Side-chain substitutions in a nanobody against a CARDB domain-containing protein

The target was a CARDB domain-containing protein from Methanosarcina, possibly a single domain of it, with the sequence: MTPDEGEYSSVSVEDIEVKSLSEEYSTPSSEGKGDVLNVTACIINADKADSSALLILFELKNTDSSEPSSSREVATKNVELDSIKGRSMLYQSVQLTVPGPGTYDIDVFVSEEGKTPSTGLGMVFLVGEEGEVGTF

The starting nanobody, numbered sequentially rather than by an antibody scheme, was: EVQLLESGGGEVQPGGSLRLSCAASGFTVSSNIMSWYRQAPGKQREWVSTIARAGHIFYAESVKGRFTISRDNAKNTLYLQMSSLRAEDTAVYYCAKNVFEDDPLNYNYWGQGTLVTVKP

Folding the sequences together gives this model.
């Protein structure tokens, strides 16, 4: 075992915000019309020291489906970051496409190199017939 | 055409070791985010480890200290060295090319999987 095994990351997901871009129905690409979401995660580094390299996973699943969870995956994105400064927060956004109206889960996980991963955060939200997003 | 071919699975006693390989074609492993996942019978697919484009390495808590991810750029191959194996590690292991932020696709590319069985 290495001496650093089991040390937990001080970097965690604090909040998730989901906004619909589809309510505009007007994009440079007509392919993206209607169902594009902007998902923003607030990520904090609670330690005094700057973090090491990070990998942020955004994972979108359809909660309306009767399929097993692993087959409900709708969209995913991974973001690499070099660091978050000590005692600071960062907002990271990605765009994810949904297939239509329904109930969805978004989960965001962060991993820090050399550390045991901390926690992820999840949120359930609704996409309406007009592309509107309903959250808690 | 993106292809991922896993190999190296098999049966092993608890405490044993295996090395899994994932031969990639149609893309360059070192220019992509590459991961191992596993799926036990009746369970959801579970992330195991990732090696990022810049070479940074990440592990799930359950495998940290026992598994080592690596890549060989000359062979365009991803590896997972597994040691101190436990019954809980029994699963089909999948190699994946992960979608990154500016990738036009919404889904990872997956291999067919290789079975690892750790005898009780």
């Amino acid at each position: 075992m290495t001496p650093d095994e089991g040390e937990y990351s001080s970097v965690s997901v604090e909040d998730i915000e989901v906004k619909s871009l589809s309510e505009e129905y007007s994009t440079p690409s007509s392919e993206g019309k209607g169902d594009v979401l902007n998902v923003t995660a607030c990520i904090i580094n609670a330690d005094k020291a700057d973090s090491s390299a990070l990998l942020i996973l955004f994972e979108l699943k359809n909660t309306d489906s009767s399929e097993p969870s692993s087959s409900r995956e709708v969209a995913t994105k991974n973001v690499e970051l070099d660091s978050i400064k000590g005692r600071s927060m960062l907002y990271q956004s990605v765009q994810l496409t949904v297939p239509g109206p329904g109930t969805y889960d978004i989960d965001v996980f962060v991993s820090e190199e050399g550390k045991t991963p901390s926690t992820g955060l999840g949120m359930v939200f609704l996409v309406g017939e007009e592309g509107e997003v309903g959250t808690f | 055409e993106v292809q991922l071919l896993e190999s190296g699975g098999g049966e092993v006693q608890p405490g044993g070791s295996l090395r899994l390989s994932c031969a990639a074609s149609g893309f360059t492993v070192s220019s992509n985010i590459m991961s191992w996942y596993r799926q036990a019978p009746g369970k959801q697919r579970e992330w195991v480890s990732t090696i990022a484009r810049a070479g940074h390495i990440f592990y799930a808590e359950s495998v940290k200290g026992r598994f080592t991810i690596s890549r060989d750029n000359a062979k365009n191959t991803l590896y997972l060295q597994m040691s101190s194996l436990r019954a809980e590690d029994t699963a089909v292991y999948y190699c994946a090319k992960n979608v990154f932020e500016d990738d036009p696709l919404n889904y990872n590319y997956w291999g067919q999987g290789t079975l690892v069985t750790v005898k009780p």

All structures and binding effects described here were model predictions, and experiments might show something different.

The first design carried Leu105Ser in the binder's CDR3 and, computationally, bound less favorably than the starting nanobody. Leu105 had only grazed target Lys77, yet with serine the complex had no reliable predicted pose. So marginal a contact did not explain the loss. The starting nanobody remained the incumbent, the best design so far and the basis for the next substitution.

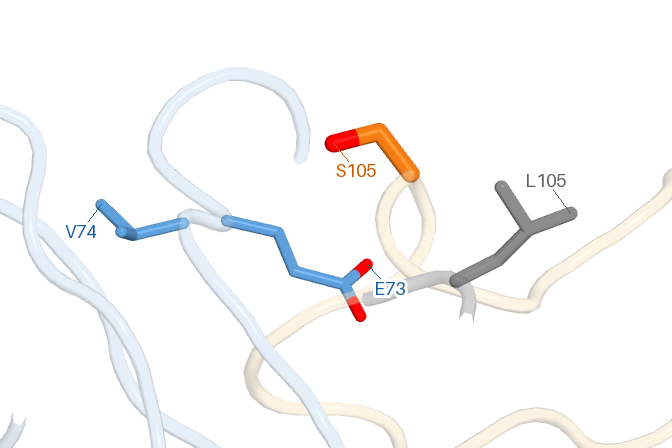
Leu105Ser laid onto the incumbent's pose near target Glu73 and Val74, with the old side chain gray, the new one orange and target residues blue. Dashes in these pictures mark polar contacts in a single prediction; the text goes by what most predictions agree on, which may be fewer bonds.

Calculations indicated that His56Arg, in CDR2, disfavored complex formation. The histidine had rested against target Ala53 and Glu113 and hydrogen-bonded to the latter, whereas the arginine variant could not be placed with confidence. Arginine might seem a natural partner for glutamate, but the compact ring probably suited this spot better than a long, flexible cation. His56 stayed.

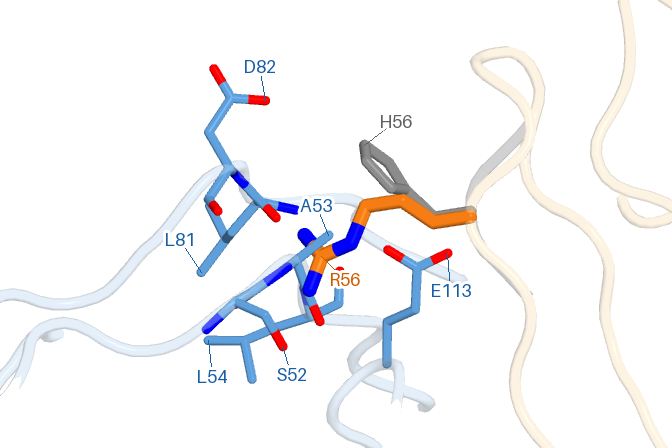
His56Arg overlaid on the incumbent's pose, with target residues including Ala53, Asp82 and Glu113.

For Ile33His, in CDR1, the predicted verdict was that binding worsened. Ile33 had lain against target Glu80, and no dependable pose emerged with histidine. Even a charged residue such as glutamate offers methylene groups for packing, which may have favored an aliphatic neighbor over a ring. The isoleucine was retained.

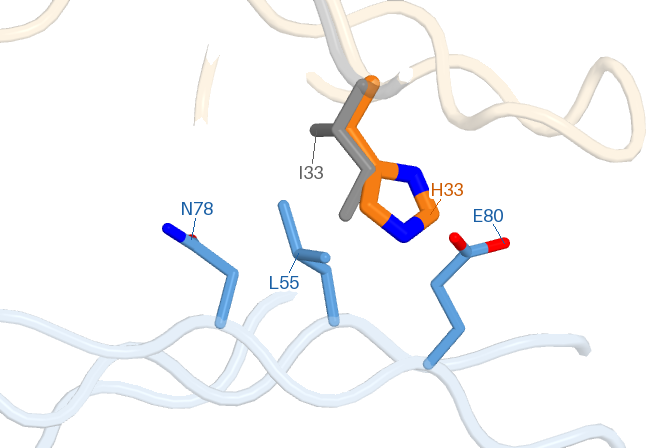
Ile33His superimposed on the incumbent's pose beside target Leu55, Asn78 and Glu80.

The Val99Trp variant's modelled grip on the target was looser than the incumbent's. In CDR3, Val99 had packed against Thr76 and Lys77 of a target strand while its backbone hydrogen-bonded to Asn78. Tryptophan left the binding arrangement uncertain and was dropped. Backbone pairing requires two chains to approach closely, and the bulky indole plausibly obstructed that approach.

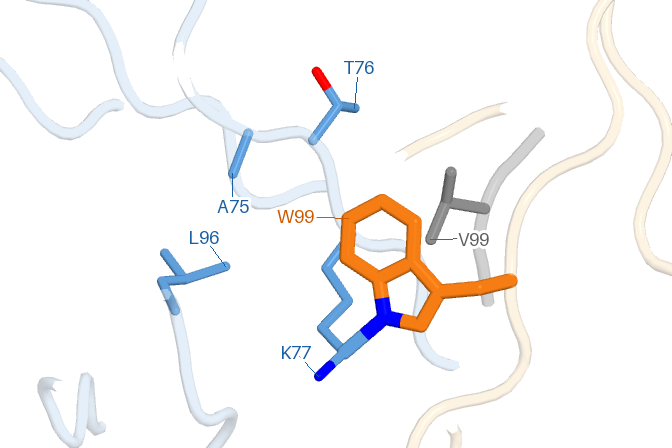
Val99Trp with target Ala75, Thr76, Lys77 and Leu96.

Computationally, the binder carrying Asn106Ala in CDR3 compared unfavorably with the incumbent. Asn106 had shared a main-chain hydrogen bond with target Thr76, and the alanine variant yielded no trustworthy pose. Alanine can make the same backbone bond, so that contact alone did not account for the result. The asparagine, which was kept, may have helped to shape the loop.

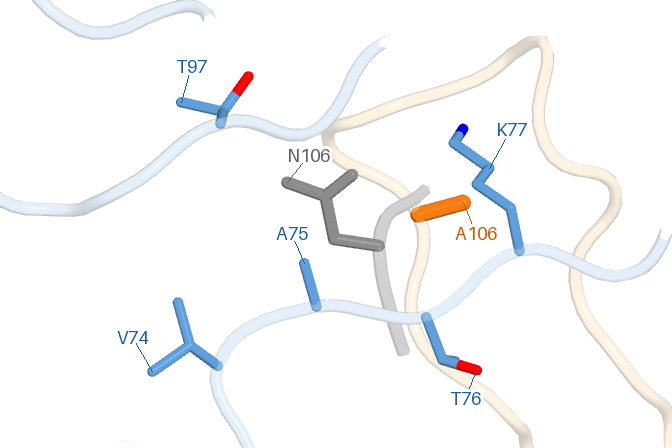
Asn106Ala laid onto the incumbent's pose, with target Val74 through Lys77 and Thr97.

Calculations indicated that Phe58Val, in CDR2, made complex formation less favorable. The phenyl ring had spanned two target segments, Ala53 to Leu55 and Ser111 to Glu113. With valine, no convincing complex was predicted. A short, branched side chain presumably could not cover the same broad surface, and the incumbent stood.

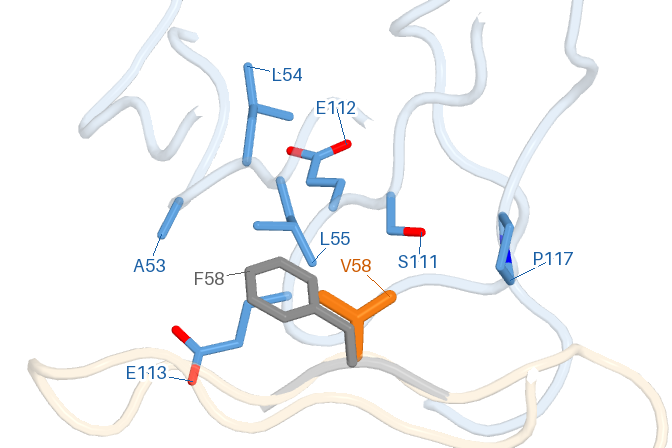
Phe58Val overlaid on the incumbent's pose, with target Ala53 through Leu55, Ser111 through Glu113, and Pro117.

With Phe100Ser, in CDR3, predicted binding improved. Phe100 had only brushed target Lys77 and Asn78, whereas the backbone of Ser100 hydrogen-bonded to Lys77. In the binder's framework, Gln44 gained contact with target Lys61, and Trp47 with target Leu55 and Leu57, although binder Val99 lost its main-chain pairing with Asn78. Replacing a large, little-used hydrophobic group may have let the loop settle differently against this polar stretch. This design became the incumbent.

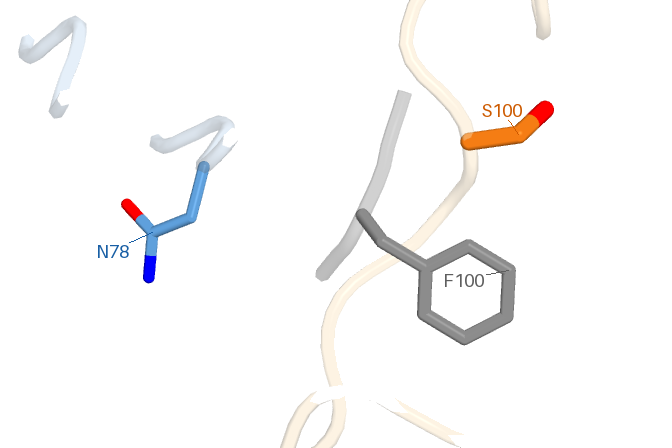
Phe100Ser beside target Asn78.

The Asn108Ile variant's computed grip was about as tight as the new incumbent's. This CDR3 position went from a glancing touch on target Thr76 to packing against it. Isoleucine is a reasonable partner for threonine's methyl group, but the added contact brought no clear benefit, and the substitution was not carried forward.

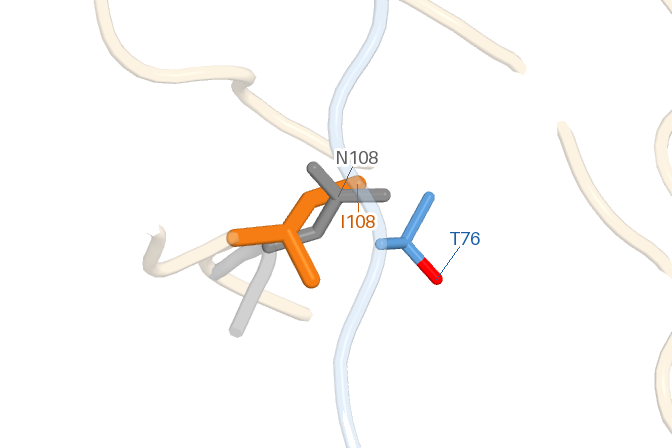
Asn108Ile beside target Thr76.

Computationally, the binder carrying Thr50Trp in CDR2 bound less well than the incumbent. Threonine had contacted target Leu55, and tryptophan reached Leu57 as well. Binder Ile33 also gained contact with Leu55, and binder Val99 gained backbone bonds to target Asn78. However, framework Trp47 lost both leucines and Gln44 lost target Lys61. The new indole may have displaced Trp47 from the hydrophobic patch, so that its packing came at a cost. Thr50 stayed.

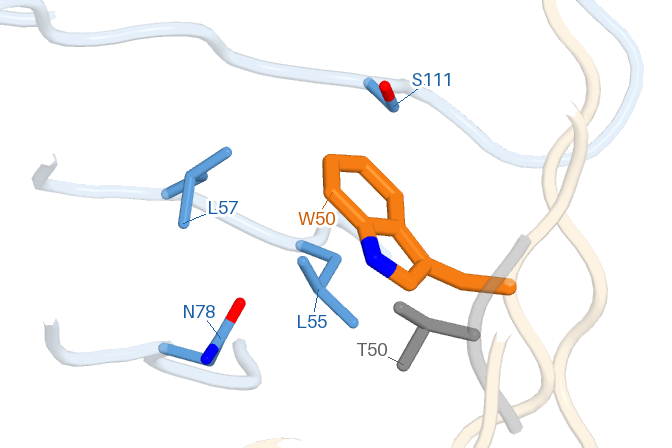
Thr50Trp with target Leu55, Leu57, Asn78 and Ser111.

Calculations indicated that Ile33Phe strongly disfavored complex formation. Isoleucine had packed against target Glu80, but the phenylalanine variant had no credible pose and was discarded. Both a polar ring and a nonpolar ring had now fared poorly at this CDR1 position, suggesting that the difficulty lay in shape or size more than in polarity.

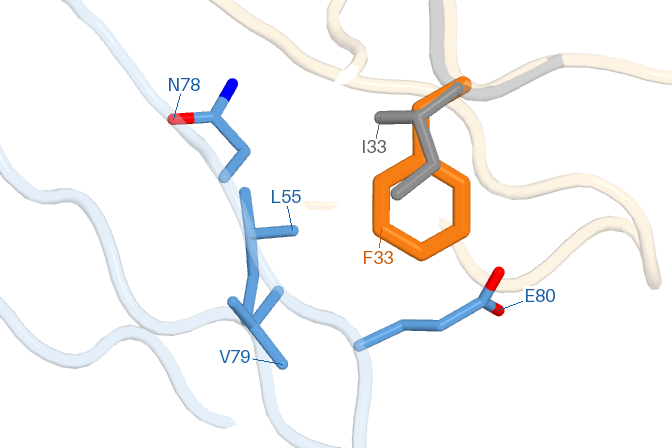
Ile33Phe superimposed on the incumbent's pose, with target Leu55, Asn78, Val79 and Glu80.

For Asn98Phe, in CDR3, the predicted verdict was weaker binding. Both side chains lay against target Asn78. The backbone of binder Leu105 gained a hydrogen bond to target Lys77, while framework Gln44 and Trp47 lost their contacts with target Lys61, Leu55 and Leu57. A small amide was perhaps a better neighbor for the polar Asn78 than a large hydrophobic ring, and Asn98 was retained.

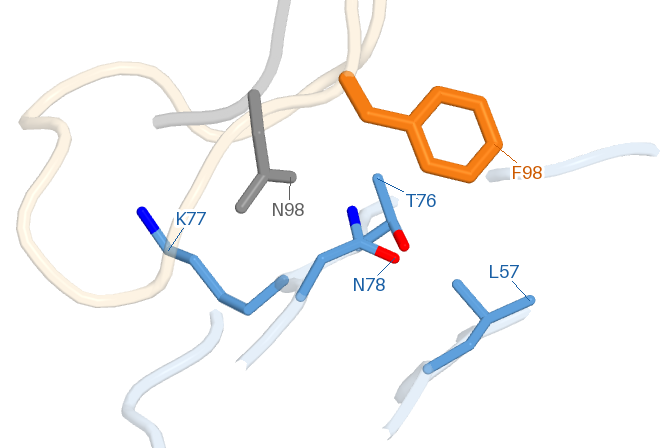
Asn98Phe with target Leu57, Thr76, Lys77 and Asn78.

The Ser35Tyr variant's modelled grip was far looser than the incumbent's. Ser35, in CDR1, had scarcely reached target Asn78, and with tyrosine the binder could not be positioned reliably. A small residue that makes little contact does not necessarily have room to grow, and the phenol ring probably crowded the target or the binder's own side chains. The serine stayed.

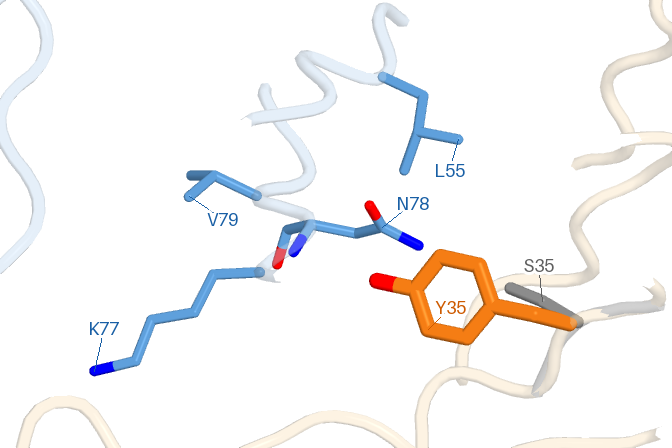
Ser35Tyr laid onto the incumbent's pose, with target Leu55, Lys77, Asn78 and Val79.

Leu105Ser was tried again, now in the binder carrying Ser100, and computationally it compared favorably with the incumbent. Where leucine had only skimmed target Lys77, the backbone of Ser105 hydrogen-bonded to it. Binder Val99 and Glu101 gained main-chain pairing with target Asn78, although framework Gln44 lost target Lys61 and Trp47 lost Leu55 and Leu57.

The same substitution had been unfavorable in the starting nanobody, and the two backgrounds differed only at position 100. Its effect therefore depended on that residue, possibly because the two serines together let CDR3 lie better along the target strand. The design with both became the incumbent.

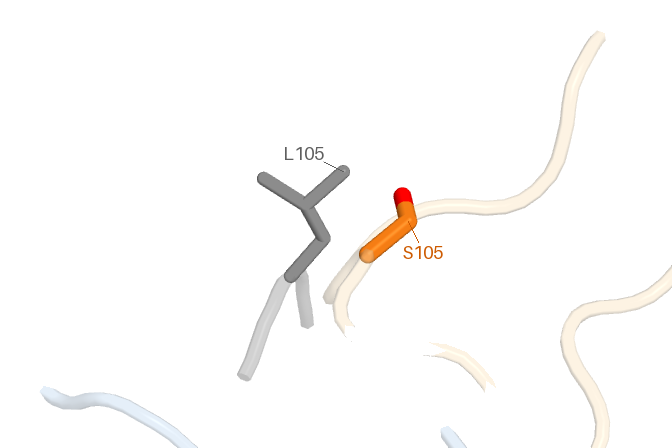
Leu105Ser, with no target residue close enough to be drawn.

Calculations indicated that Asn106Ile greatly disfavored complex formation. In the incumbent, Asn106 had packed against target Ala75 and paired with the backbone of Thr76, whereas isoleucine barely reached Lys77. Binder Ala52 and Arg53 also lost their packing against target Glu80, and Val99 lost its main-chain pairing with Asn78. New contacts from binder Trp47 to target Leu55 and Leu57, and from binder Pro104 to target Gln95, did not compensate. As with alanine, the result suggested that asparagine supported the loop's binding conformation, and it was kept.

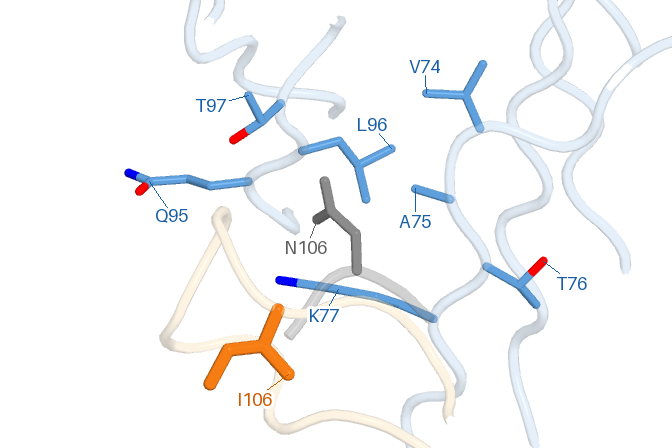
Asn106Ile with target Val74 through Lys77 and Gln95 through Thr97.

For Val99Pro, the predicted verdict was improved binding. Proline preserved the backbone hydrogen bonds to target Asn78 and packed against Thr76, where the incumbent's valine had leaned on Lys77. Binder Tyr107 lost its packing and hydrogen bond with target Val74, so the contacts alone did not explain the gain. Proline has no backbone NH to donate, but its carbonyl still accepts hydrogen bonds, and its ring may have held CDR3 in a shape suited to pairing. This design became the incumbent.

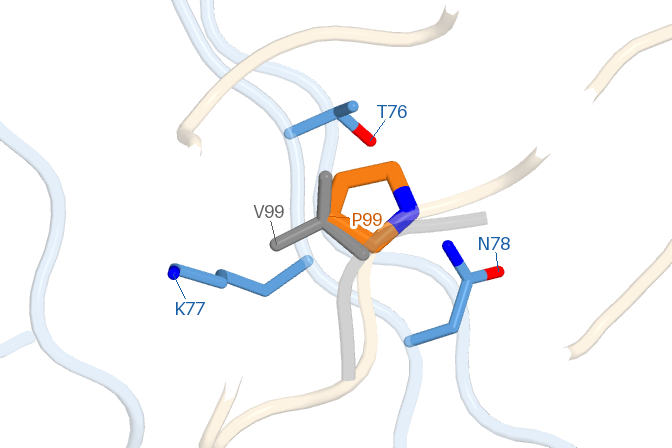
Val99Pro with target Thr76, Lys77 and Asn78.

The Pro99His variant's computed grip was much looser than the incumbent's. Histidine made only faint contact with target Lys77 and Asn78, without proline's backbone bonds. Binder Glu101 and Asn106 lost their pairing with target Asn78 and Thr76, and framework Lys64 lost its bond to target Gly114. Gains elsewhere in the framework, including a salt bridge from Arg45 to target Glu73, did not make up the difference. Like tryptophan earlier, a bulky aromatic side chain here appeared to keep CDR3 off the strand, and Pro99 stayed.

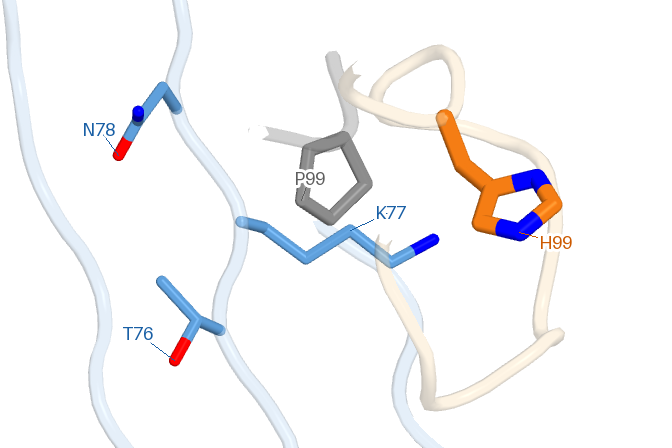
Pro99His with target Thr76, Lys77 and Asn78.

The best design overall combined Val99Pro, Phe100Ser and Leu105Ser. It had a confidently modelled interface and was predicted to bind far better than the starting nanobody.

Its sequence was: EVQLLESGGGEVQPGGSLRLSCAASGFTVSSNIMSWYRQAPGKQREWVSTIARAGHIFYAESVKGRFTISRDNAKNTLYLQMSSLRAEDTAVYYCAKNPSEDDPSNYNYWGQGTLVTVKP

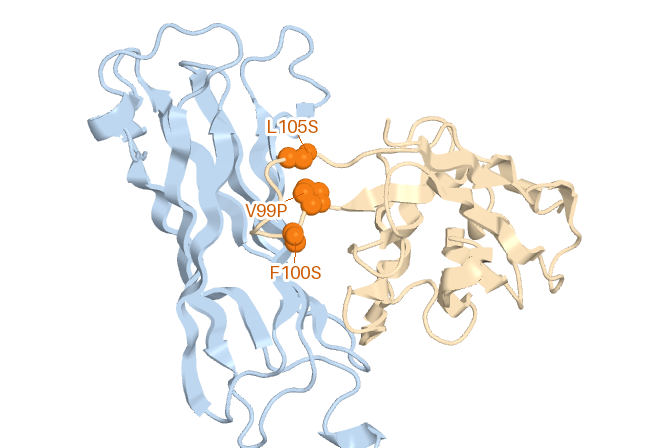
The whole final complex, with the target pale blue, the binder pale orange, and the side chains from Val99Pro, Phe100Ser and Leu105Ser as orange spheres.

Against this target, the predictions favored a CDR3 that bonded through its backbone to the strand running from Ala75 to Glu80. Binder Pro99 and Glu101 paired with target Asn78 and binder Asn106 with Thr76, while the backbones of binder Asp103 and Ser105 engaged Lys77. Among the side chains compared, the preferred ones were a compact proline at 99, asparagine at 98 and 106, and a small, polar serine at 100. Serine at 105 helped only once Ser100 was present.

The favored design also drew on CDR2, with the aromatic Phe58 spread across the target surface around Leu55 and Glu113, His56 hydrogen-bonded to Glu113, and a modest threonine at 50 beside Leu55. Target Glu80 met the binder's aliphatic Ile33 and formed a salt bridge with binder Arg53, a position that was never varied. The predictions argued against aromatic side chains at binder positions 33, 35, 50, 98 and 99, against arginine at 56 or valine at 58, and against giving up backbone pairing along the target strand in exchange for more framework contact.